Designing a two-helix binder against a charged, loop-rich site on cystathionine beta-synthase

The target is cystathionine beta-synthase, and the site considered here poses a mixed chemical problem. Much of it is loop, so backbone groups lie open to hydrogen bonding. Acidic residues (D122, D231, D234, D239) are scattered among aromatic ones (W121, F229), while K132 and K192 add positive charge. A binder must therefore satisfy polar backbone, respect charge and cover greasy rings within one small surface. The binder is a 65-residue protein whose two helices both face the target. Structures and outcomes alike are computed: every change in binding described below is a prediction, and none has been measured.

The target sequence: MIINNILEAVGNTPIVRLNHVGSKLDCELYAKCEYFNAGGSVKDRIGLNMIEKAEASGRIKPGDTLIEPTSGNTGIGMALTAAVKGYRMIITMPEKMSHEKAVVLEALGAEVVRTPTEAAWDDPKSHIGIAKKLNAEIPNSHILDQYENSANPDAHYENTAQEIINDLPDVDMIVAGVGTGGTISGIAKRMKEHNPNIQIIGVDPHGSILGGGDEIYPYQVEGIGYDFFPDVLDNSLIDQYIKSGDKDSFLMARRLIKEEGLLCGGSSGTAVWAATQAAKNLGKGQKCLVILPDSIRNYLTKFVDDKWMKAQGFMD

The starting binder, which is the first working design: DAAERRRELRERLRKAEKQLRKYSRRLRDASDDGDDDEYAKIRKKYRKLYKQYQKALKEFQKANQ

Predicted complex (target, then binder):
Amino acid sequence: MIINNILEAVGNTPIVRLNHVGSKLDCELYAKCEYFNAGGSVKDRIGLNMIEKAEASGRIKPGDTLIEPTSGNTGIGMALTAAVKGYRMIITMPEKMSHEKAVVLEALGAEVVRTPTEAAWDDPKSHIGIAKKLNAEIPNSHILDQYENSANPDAHYENTAQEIINDLPDVDMIVAGVGTGGTISGIAKRMKEHNPNIQIIGVDPHGSILGGGDEIYPYQVEGIGYDFFPDVLDNSLIDQYIKSGDKDSFLMARRLIKEEGLLCGGSSGTAVWAATQAAKNLGKGQKCLVILPDSIRNYLTKFVDDKWMKAQGFMD
Amino acid sequence: DAAERRRELRERLRKAEKQLRKYSRRLRDASDDGDDDEYAKIRKKYRKLYKQYQKALKEFQKANQ
Repeated sequence: MIINNILEAVGNTPIVRLNHVGSKLDCELYAKCEYFNAGGSVKDRIGLNMIEKAEASGRIKPGDTLIEPTSGNTGIGMALTAAVKGYRMIITMPEKMSHEKAVVLEALGAEVVRTPTEAAWDDPKSHIGIAKKLNAEIPNSHILDQYENSANPDAHYENTAQEIINDLPDVDMIVAGVGTGGTISGIAKRMKEHNPNIQIIGVDPHGSILGGGDEIYPYQVEGIGYDFFPDVLDNSLIDQYIKSGDKDSFLMARRLIKEEGLLCGGSSGTAVWAATQAAKNLGKGQKCLVILPDSIRNYLTKFVDDKWMKAQGFMD
Repeated sequence: DAAERRRELRERLRKAEKQLRKYSRRLRDASDDGDDDEYAKIRKKYRKLYKQYQKALKEFQKANQ
């Protein structure tokens, strides 16, 4: 297979049966491996779709500056697309996000601006606030805004969910960690049209408000949870939420690597951990699919490293 | 009747989410404009709407169990 450029390798990710991690469940447990995308995460889909939709509408053209506030993966997806299409890319992201994400962004030619992790979403010093400041200062610059842009959930409604229907048409339950909510909302909308009885389970970390709770505090798992309610999230499509913790998430991610050979990140552990709880109610012959958002690549000096895990109190 | 109750709770949740999104946008606009007084007023309303949203979410999810 010869493709014209690497953007054509975004999407069509495999579904893998989990043979060990879910062995105590009565149902079948499957993982959709979004880290097979060209930039290493599910966000490659929205990085591509947001830029292509903006080009098609005439809003942007090659040579313009794109600015995006992000936890990192959307930035990589956008920066990958920008490198192929000829855009200047600026990413604003919290200091807690992995160094490896910043290194990849810079290798793709993006400019990275780190912001205080503790700054609330509406604080001028937050990654969102700094992005807006830069947008006002830089001519011919645009924020495509994964939090509000319908091209985010639409990529999942149109493509990700269709892949699931093609590969696992009889799936009974889908579990996904919730960041912006575009992935779970787009999938849920399309999957409920396909099967109105499907169970959609969201996973939200303690310290985040997306699935409830009013205490906001830092946590180590990247790519999920927020201190504000993104426009693209539609909680009326999500049947249940499970709240997650760092320790359970990272221990499950390490199990996925060691026991299943899935070279995935911490939020994949979050989603699978939650799935082992939610899927207890499914019986023999029923199927649960878990979305694995990103690659181990971003976390080689974090949860993959025993010293880091011990220093954080996640292992003895 | 259980199905009708779930439909009612889902619609209440959708309405609460819509209001929360509306005020989230207004909060960002006030921040962009540097209007500290408007920002404070909207943030107070946003917090009330968030509590209404939490209640609606909890009731909806309880009905799904």

The first round makes two changes in the binder, R28M on helix 1 and R43L on helix 2. Predicted binding verdict, R28M with R43L in the binder: much worsened. In the working design, R28 forms a salt bridge with the target's E148, although it also lies near the like-charged K132, and R43 forms a salt bridge with the target's D122. Neither new side chain is placed reliably by the model. A plausible reason for the loss is that two positive charges facing acidic partners give way to neutral side chains. The starting design is kept.

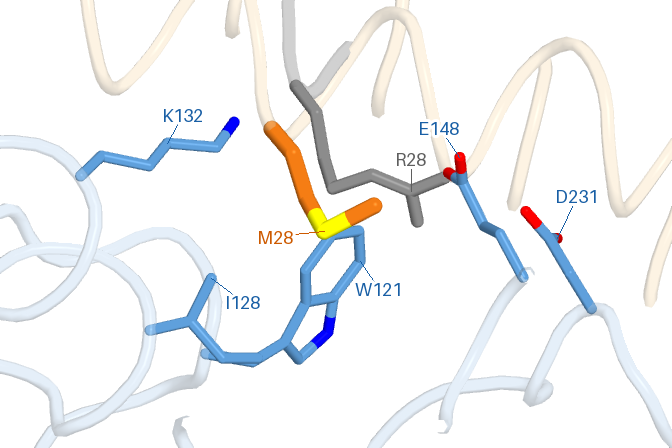
Close-up of R28M, with the old side chain in gray, the new one in orange and target residues W121, I128, K132, E148 and D231 in blue. These views use one predicted model apiece and draw its polar contacts as dashes; the text counts only contacts that most of the models share.

The next round pairs E17K, on helix 1, with N64K, near the end of helix 2. The double variant's predicted binding to the target underperforms the running best. E17 sits close to the target's D234, a like charge, yet its side chain hydrogen-bonds to the backbone of N235 and packs against that residue. N64 hydrogen-bonds to the backbone of the target's D239. The positions of both lysines are uncertain, so their contacts cannot be read. Lysine at 17 should ease the repulsion from D234, which suggests that the lost hydrogen bonds matter more. The working design does not change.

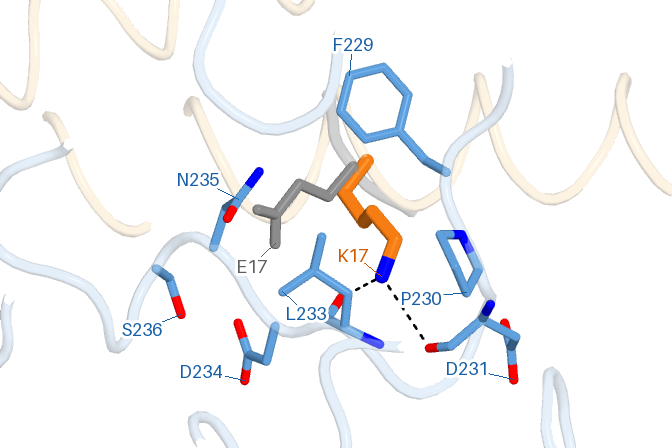
Close-up of E17K with target residues F229, P230, D231, L233, D234, N235 and S236.

R14K, on helix 1, and Y53F, on helix 2, are tried together. The two changes seem to help, by a plain margin in the prediction. K14 still packs on the target's S236 but loses the hydrogen bond that R14 made to it. F53 still packs on the target's F229 but gives up the tyrosine's hydrogen bond to N235. Elsewhere, the binder's E17 now hydrogen-bonds to N235 itself, and Q54 to D214. Perhaps a purely hydrophobic ring suits the neighbourhood of F229 better, though the two changes cannot be separated. The variant with K14 and F53 becomes the working design.

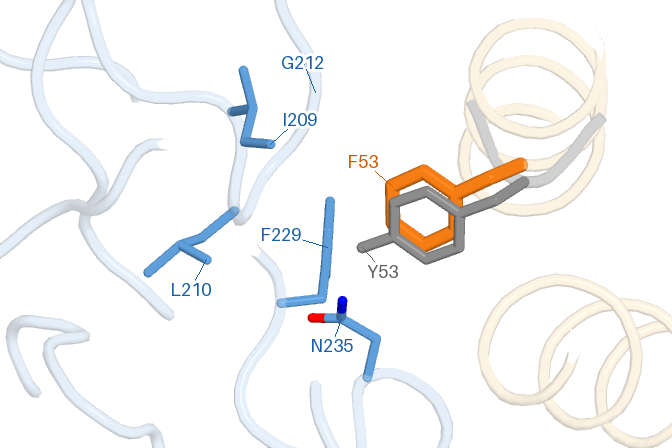
Close-up of Y53F with target residues I209, L210, G212, F229 and N235.

F60M and Q61A, neighbours on helix 2, follow. The predicted affinity conferred by the pair trails that of the running best by a wide margin. F60 packs on the target's S236, while Q61 packs on D239 and Q240 and makes a hydrogen bond from its own backbone to Q240. The model gives no dependable placement for M60 or A61. Alanine is probably too short to cover what glutamine covered, but the share owed to F60M is unknown. Both changes are dropped.

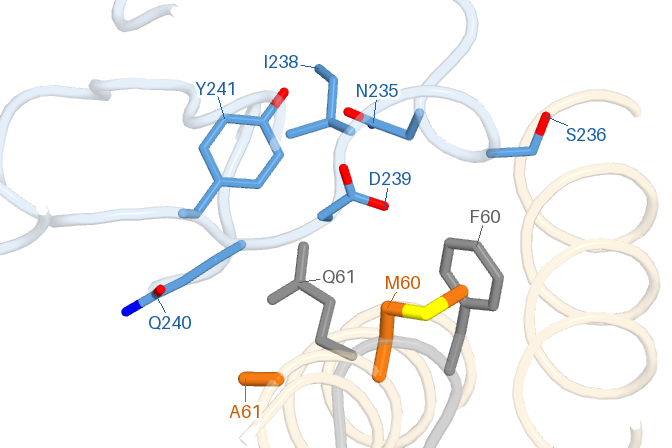
Close-up of Q61A and F60M with target residues N235, S236, I238, D239, Q240 and Y241.

L13I and R21N both fall on helix 1. The variant's predicted grip on the target is looser than before. I13 packs on the target's N235, as L13 did, and also reaches S236. R21 has more to lose: it packs on F229 and D231, forms a salt bridge with D231 and hydrogen-bonds to the backbone of L233, whereas N21 only packs on D231. The likely reason is that asparagine is shorter and carries no charge to pair with D231. The working design stands.

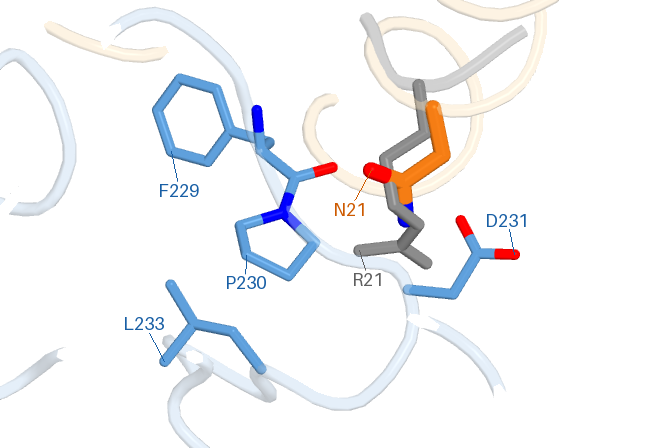
Close-up of R21N with target residues F229, P230, D231 and L233.

L13F and K14E then alter two adjacent residues of helix 1. Predicted binding verdict, L13F with K14E in the binder: much worsened. L13 packs on the target's N235 and K14 on S236; neither replacement settles into a trustworthy position. Phenylalanine is bulkier than leucine, and glutamate reverses the charge of lysine, so either may be at fault. The contacts do not decide between them, and the binder keeps L13 and K14.

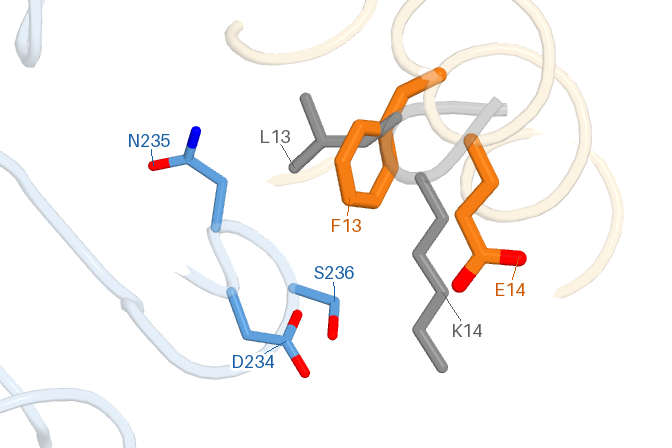
Close-up of L13F and K14E with target residues D234, N235 and S236.

L27M is a single change on helix 1. The variant's predicted binding to the target parallels the running best. L27 packs on the target's W121, and M27 does the same. Both side chains are hydrophobic and similar in size, which probably explains the even result. The working design retains L27.

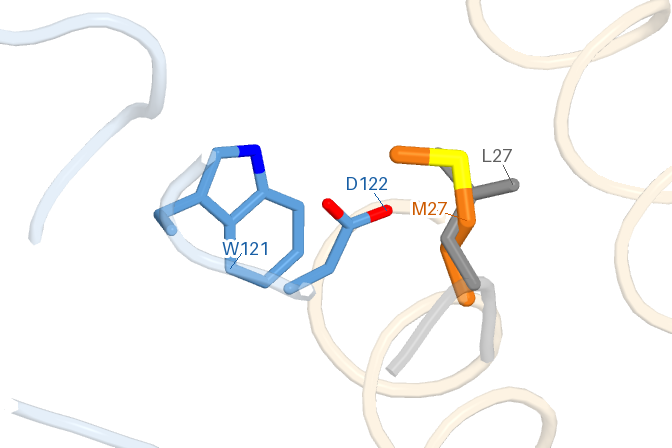
Close-up of L27M with target residues W121 and D122.

Q65T alters the last residue of the binder, in the loop beyond helix 2. The change seems to do nothing to predicted binding. Q65 makes only marginal contact with the target's Q240, and T65 makes no lasting contact at all. With so little at stake, an even result is unsurprising. Q65 remains.

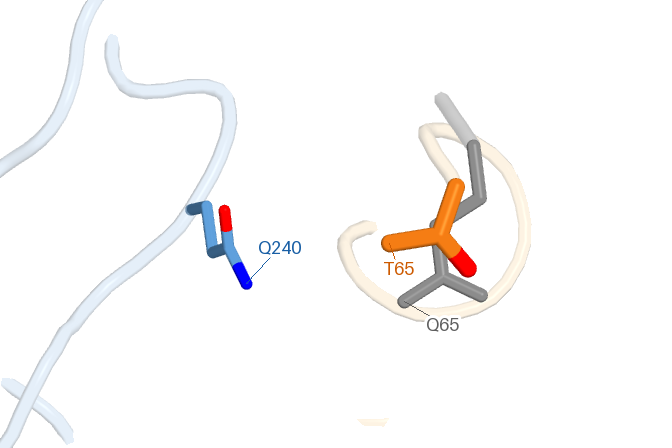
Close-up of Q65T with target residue Q240.

E17L and L20F are both on helix 1. The predicted affinity conferred by the pair trails that of the running best. E17 hydrogen-bonds to N235 of the target, both to its backbone and to its side chain, and packs on it; L17 has only slight contact with L233 and N235. F20 packs on the target's F229 just as L20 did. The binder's R21 gains a hydrogen bond to the backbone of D231 and Y46 packs on W121, but Q54 loses D214 and L57 loses G211. A leucine side chain cannot hydrogen-bond, a likely cost at position 17. Neither change is carried forward.

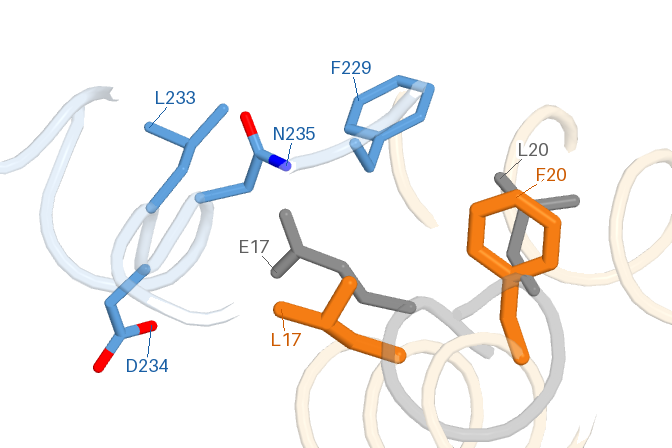
Close-up of E17L and L20F with target residues F229, L233, D234 and N235.

R21K, on helix 1, is combined with Q61M, on helix 2. The variant's predicted grip on the target is tighter than before, by a plain margin. K21 loses the salt bridge with the target's D231 and the packing on F229, but it still packs on D231 and hydrogen-bonds to the backbone of both D231 and L233. M61 keeps its backbone hydrogen bond to Q240 and now packs on I238, D239, Q240 and Y241. The broader hydrophobic cover from methionine may be what helps, though R21K could contribute. The working design now carries K21 and M61.

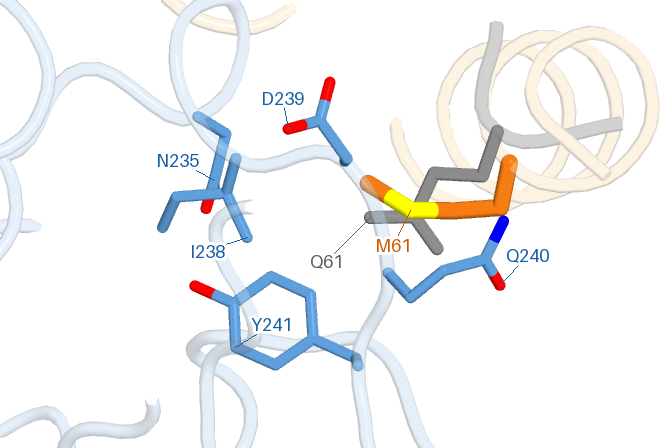
Close-up of Q61M with target residues N235, I238, D239, Q240 and Y241.

R28K revisits a helix 1 position, this time alone. Predicted binding verdict, R28K in the binder: steady. R28 packs on the target's W121, D122 and I128 and forms a salt bridge with E148; K28 keeps only the packing on W121. Both lie near the like-charged K132. The contacts alone would suggest a loss, so the retained positive charge may be what counts here. R28 stays in place.

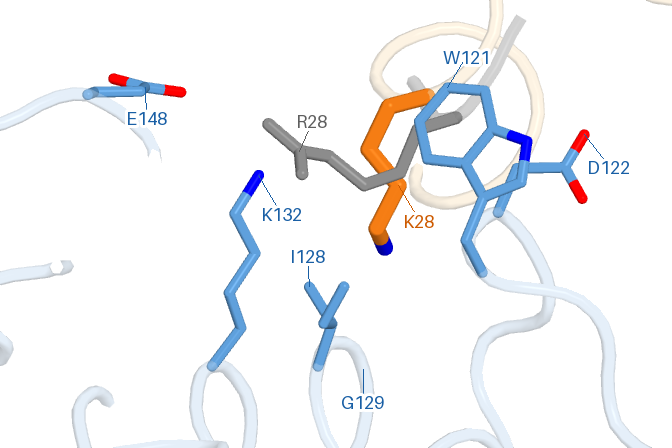
Close-up of R28K with target residues W121, D122, I128, G129, K132 and E148.

Y46R and N64E are both on helix 2. The double variant's predicted binding to the target falls far below the running best. Y46 makes only marginal contact with the target, around I209, D227, F228 and F229, and R46 makes equally slight contact with W121 and F228. N64 packs on D239 and hydrogen-bonds to its backbone; E64 still packs there but loses that bond. The binder's R6 gains a salt bridge with D239, while L57 no longer packs on Y241 and M61 loses its backbone bond to Q240. Placing a negative charge beside D239 is a likely cause of harm. The working design is unchanged.

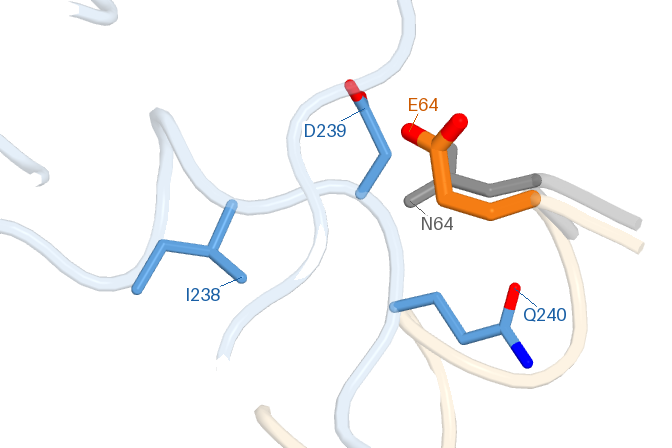
Close-up of N64E with target residues I238, D239 and Q240.

S31M, near the end of helix 1, is joined by Q54I on helix 2. The two changes seem to hurt, and the predicted loss is large. S31 hydrogen-bonds to the backbone of the target's D122, and Q54 to that of G213. M31 merely packs on D122 and I54 on G212. Y50 gains a hydrogen bond to the backbone of I209, but L57 again loses Y241 and M61 its backbone bond to Q240. Hydrophobic side chains probably leave the exposed loop backbone unsatisfied. S31 and Q54 are kept.

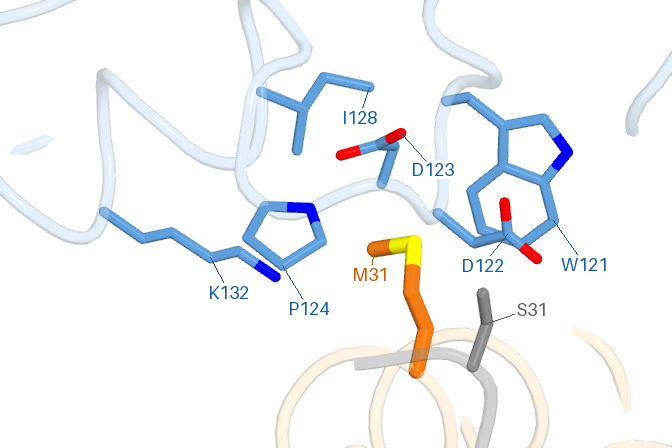
Close-up of S31M with target residues W121, D122, D123, P124, I128 and K132.

R25A and D29K change two helix 1 residues. The predicted affinity conferred by the pair equals that of the running best. R25 forms a salt bridge with the target's D231, and A25 has no lasting contact. D29 makes marginal contact with K132, and K29 makes none. Either the R25 pairing is worth little or D29K offsets its loss; the contacts do not say which. The working design keeps R25 and D29.

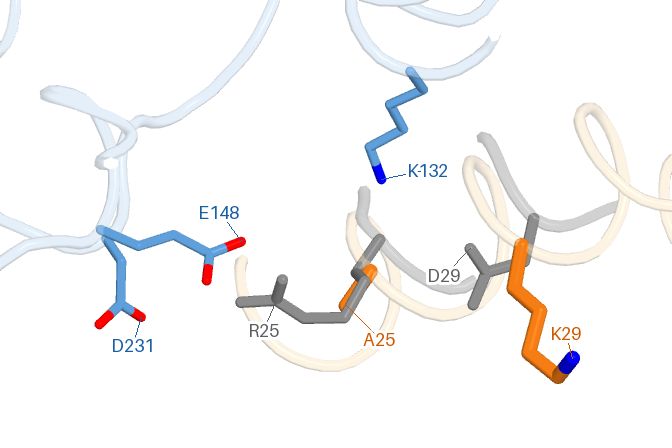
Close-up of R25A and D29K with target residues K132, E148 and D231.

S24Q is a single change on helix 1. The variant's predicted grip on the target is tighter than before, again by a plain margin. S24 packs only on the target's W121. Q24 packs on W121, F228 and F229 and hydrogen-bonds to the backbone of F229, while the binder's K21 now packs on F229 too. The longer side chain, still polar at its end, probably gains by combining cover with a hydrogen bond. This variant becomes the working design.

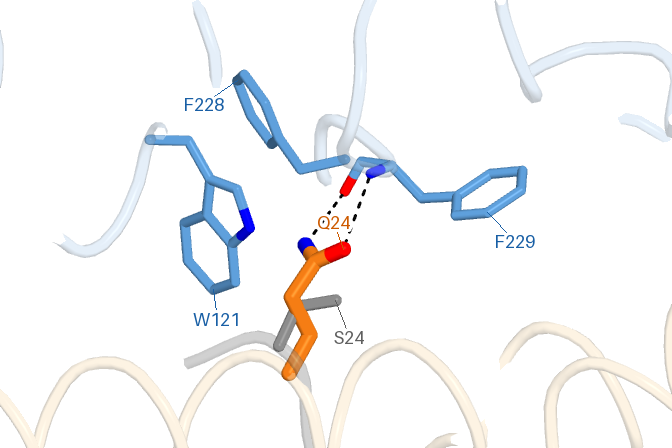
Close-up of S24Q with target residues W121, F228 and F229.

It is also the best design overall, predicted to bind far better than the start, and it differs from the start by R14K, R21K, S24Q, Y53F and Q61M.

The best binder sequence: DAAERRRELRERLKKAEKQLKKYQRRLRDASDDGDDDEYAKIRKKYRKLYKQFQKALKEFMKANQ

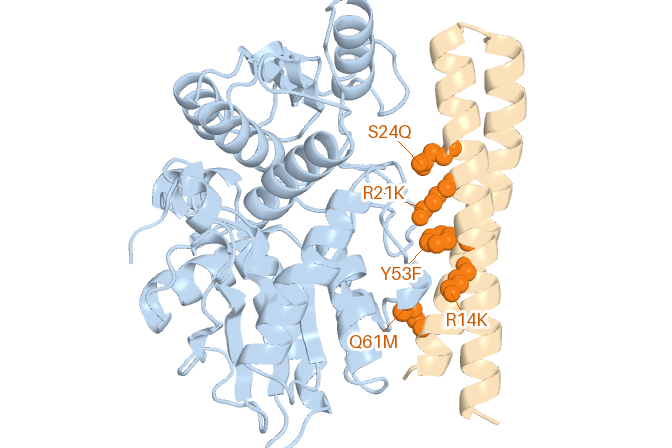
The whole final complex, with the target in pale blue, the binder in pale orange and the side chains that differ from the start as orange spheres.

Taken together, the predictions favor a binder that pairs hydrophobic cover with well-placed polar side chains. Around the target's W121 and F229, position 27 wants a medium hydrophobic residue, leucine or methionine; position 24 wants a side chain long enough to cover the rings and polar enough to reach backbone, as glutamine is; and phenylalanine serves well at 53, though it arrived together with R14K. Methionine at 61 covers the stretch from I238 to Y241, with the same reservation about R21K, while alanine there fared badly in company with F60M.

The loop backbone wants hydrogen-bonding side chains: glutamate at 17, serine at 31, glutamine at 54 and asparagine at 64. Every replacement tried at these positions belongs to a losing pair, so each is a probable requirement rather than a proven one. Position 21 appears to want a long, positively charged residue, and position 28 tolerates arginine or lysine, whereas methionine there was part of a heavy loss.

What the predictions advise against is added negative charge near D239, hydrophobic residues in place of side chains that bond to loop backbone, and, more tentatively, changes to L13 or a negative charge at 14. A salt bridge visible in the model is not always worth defending: the one from R28 to E148 can go without predicted cost, and the one from R25 to D231 may be equally dispensable. Position 65, at the edge, matters little.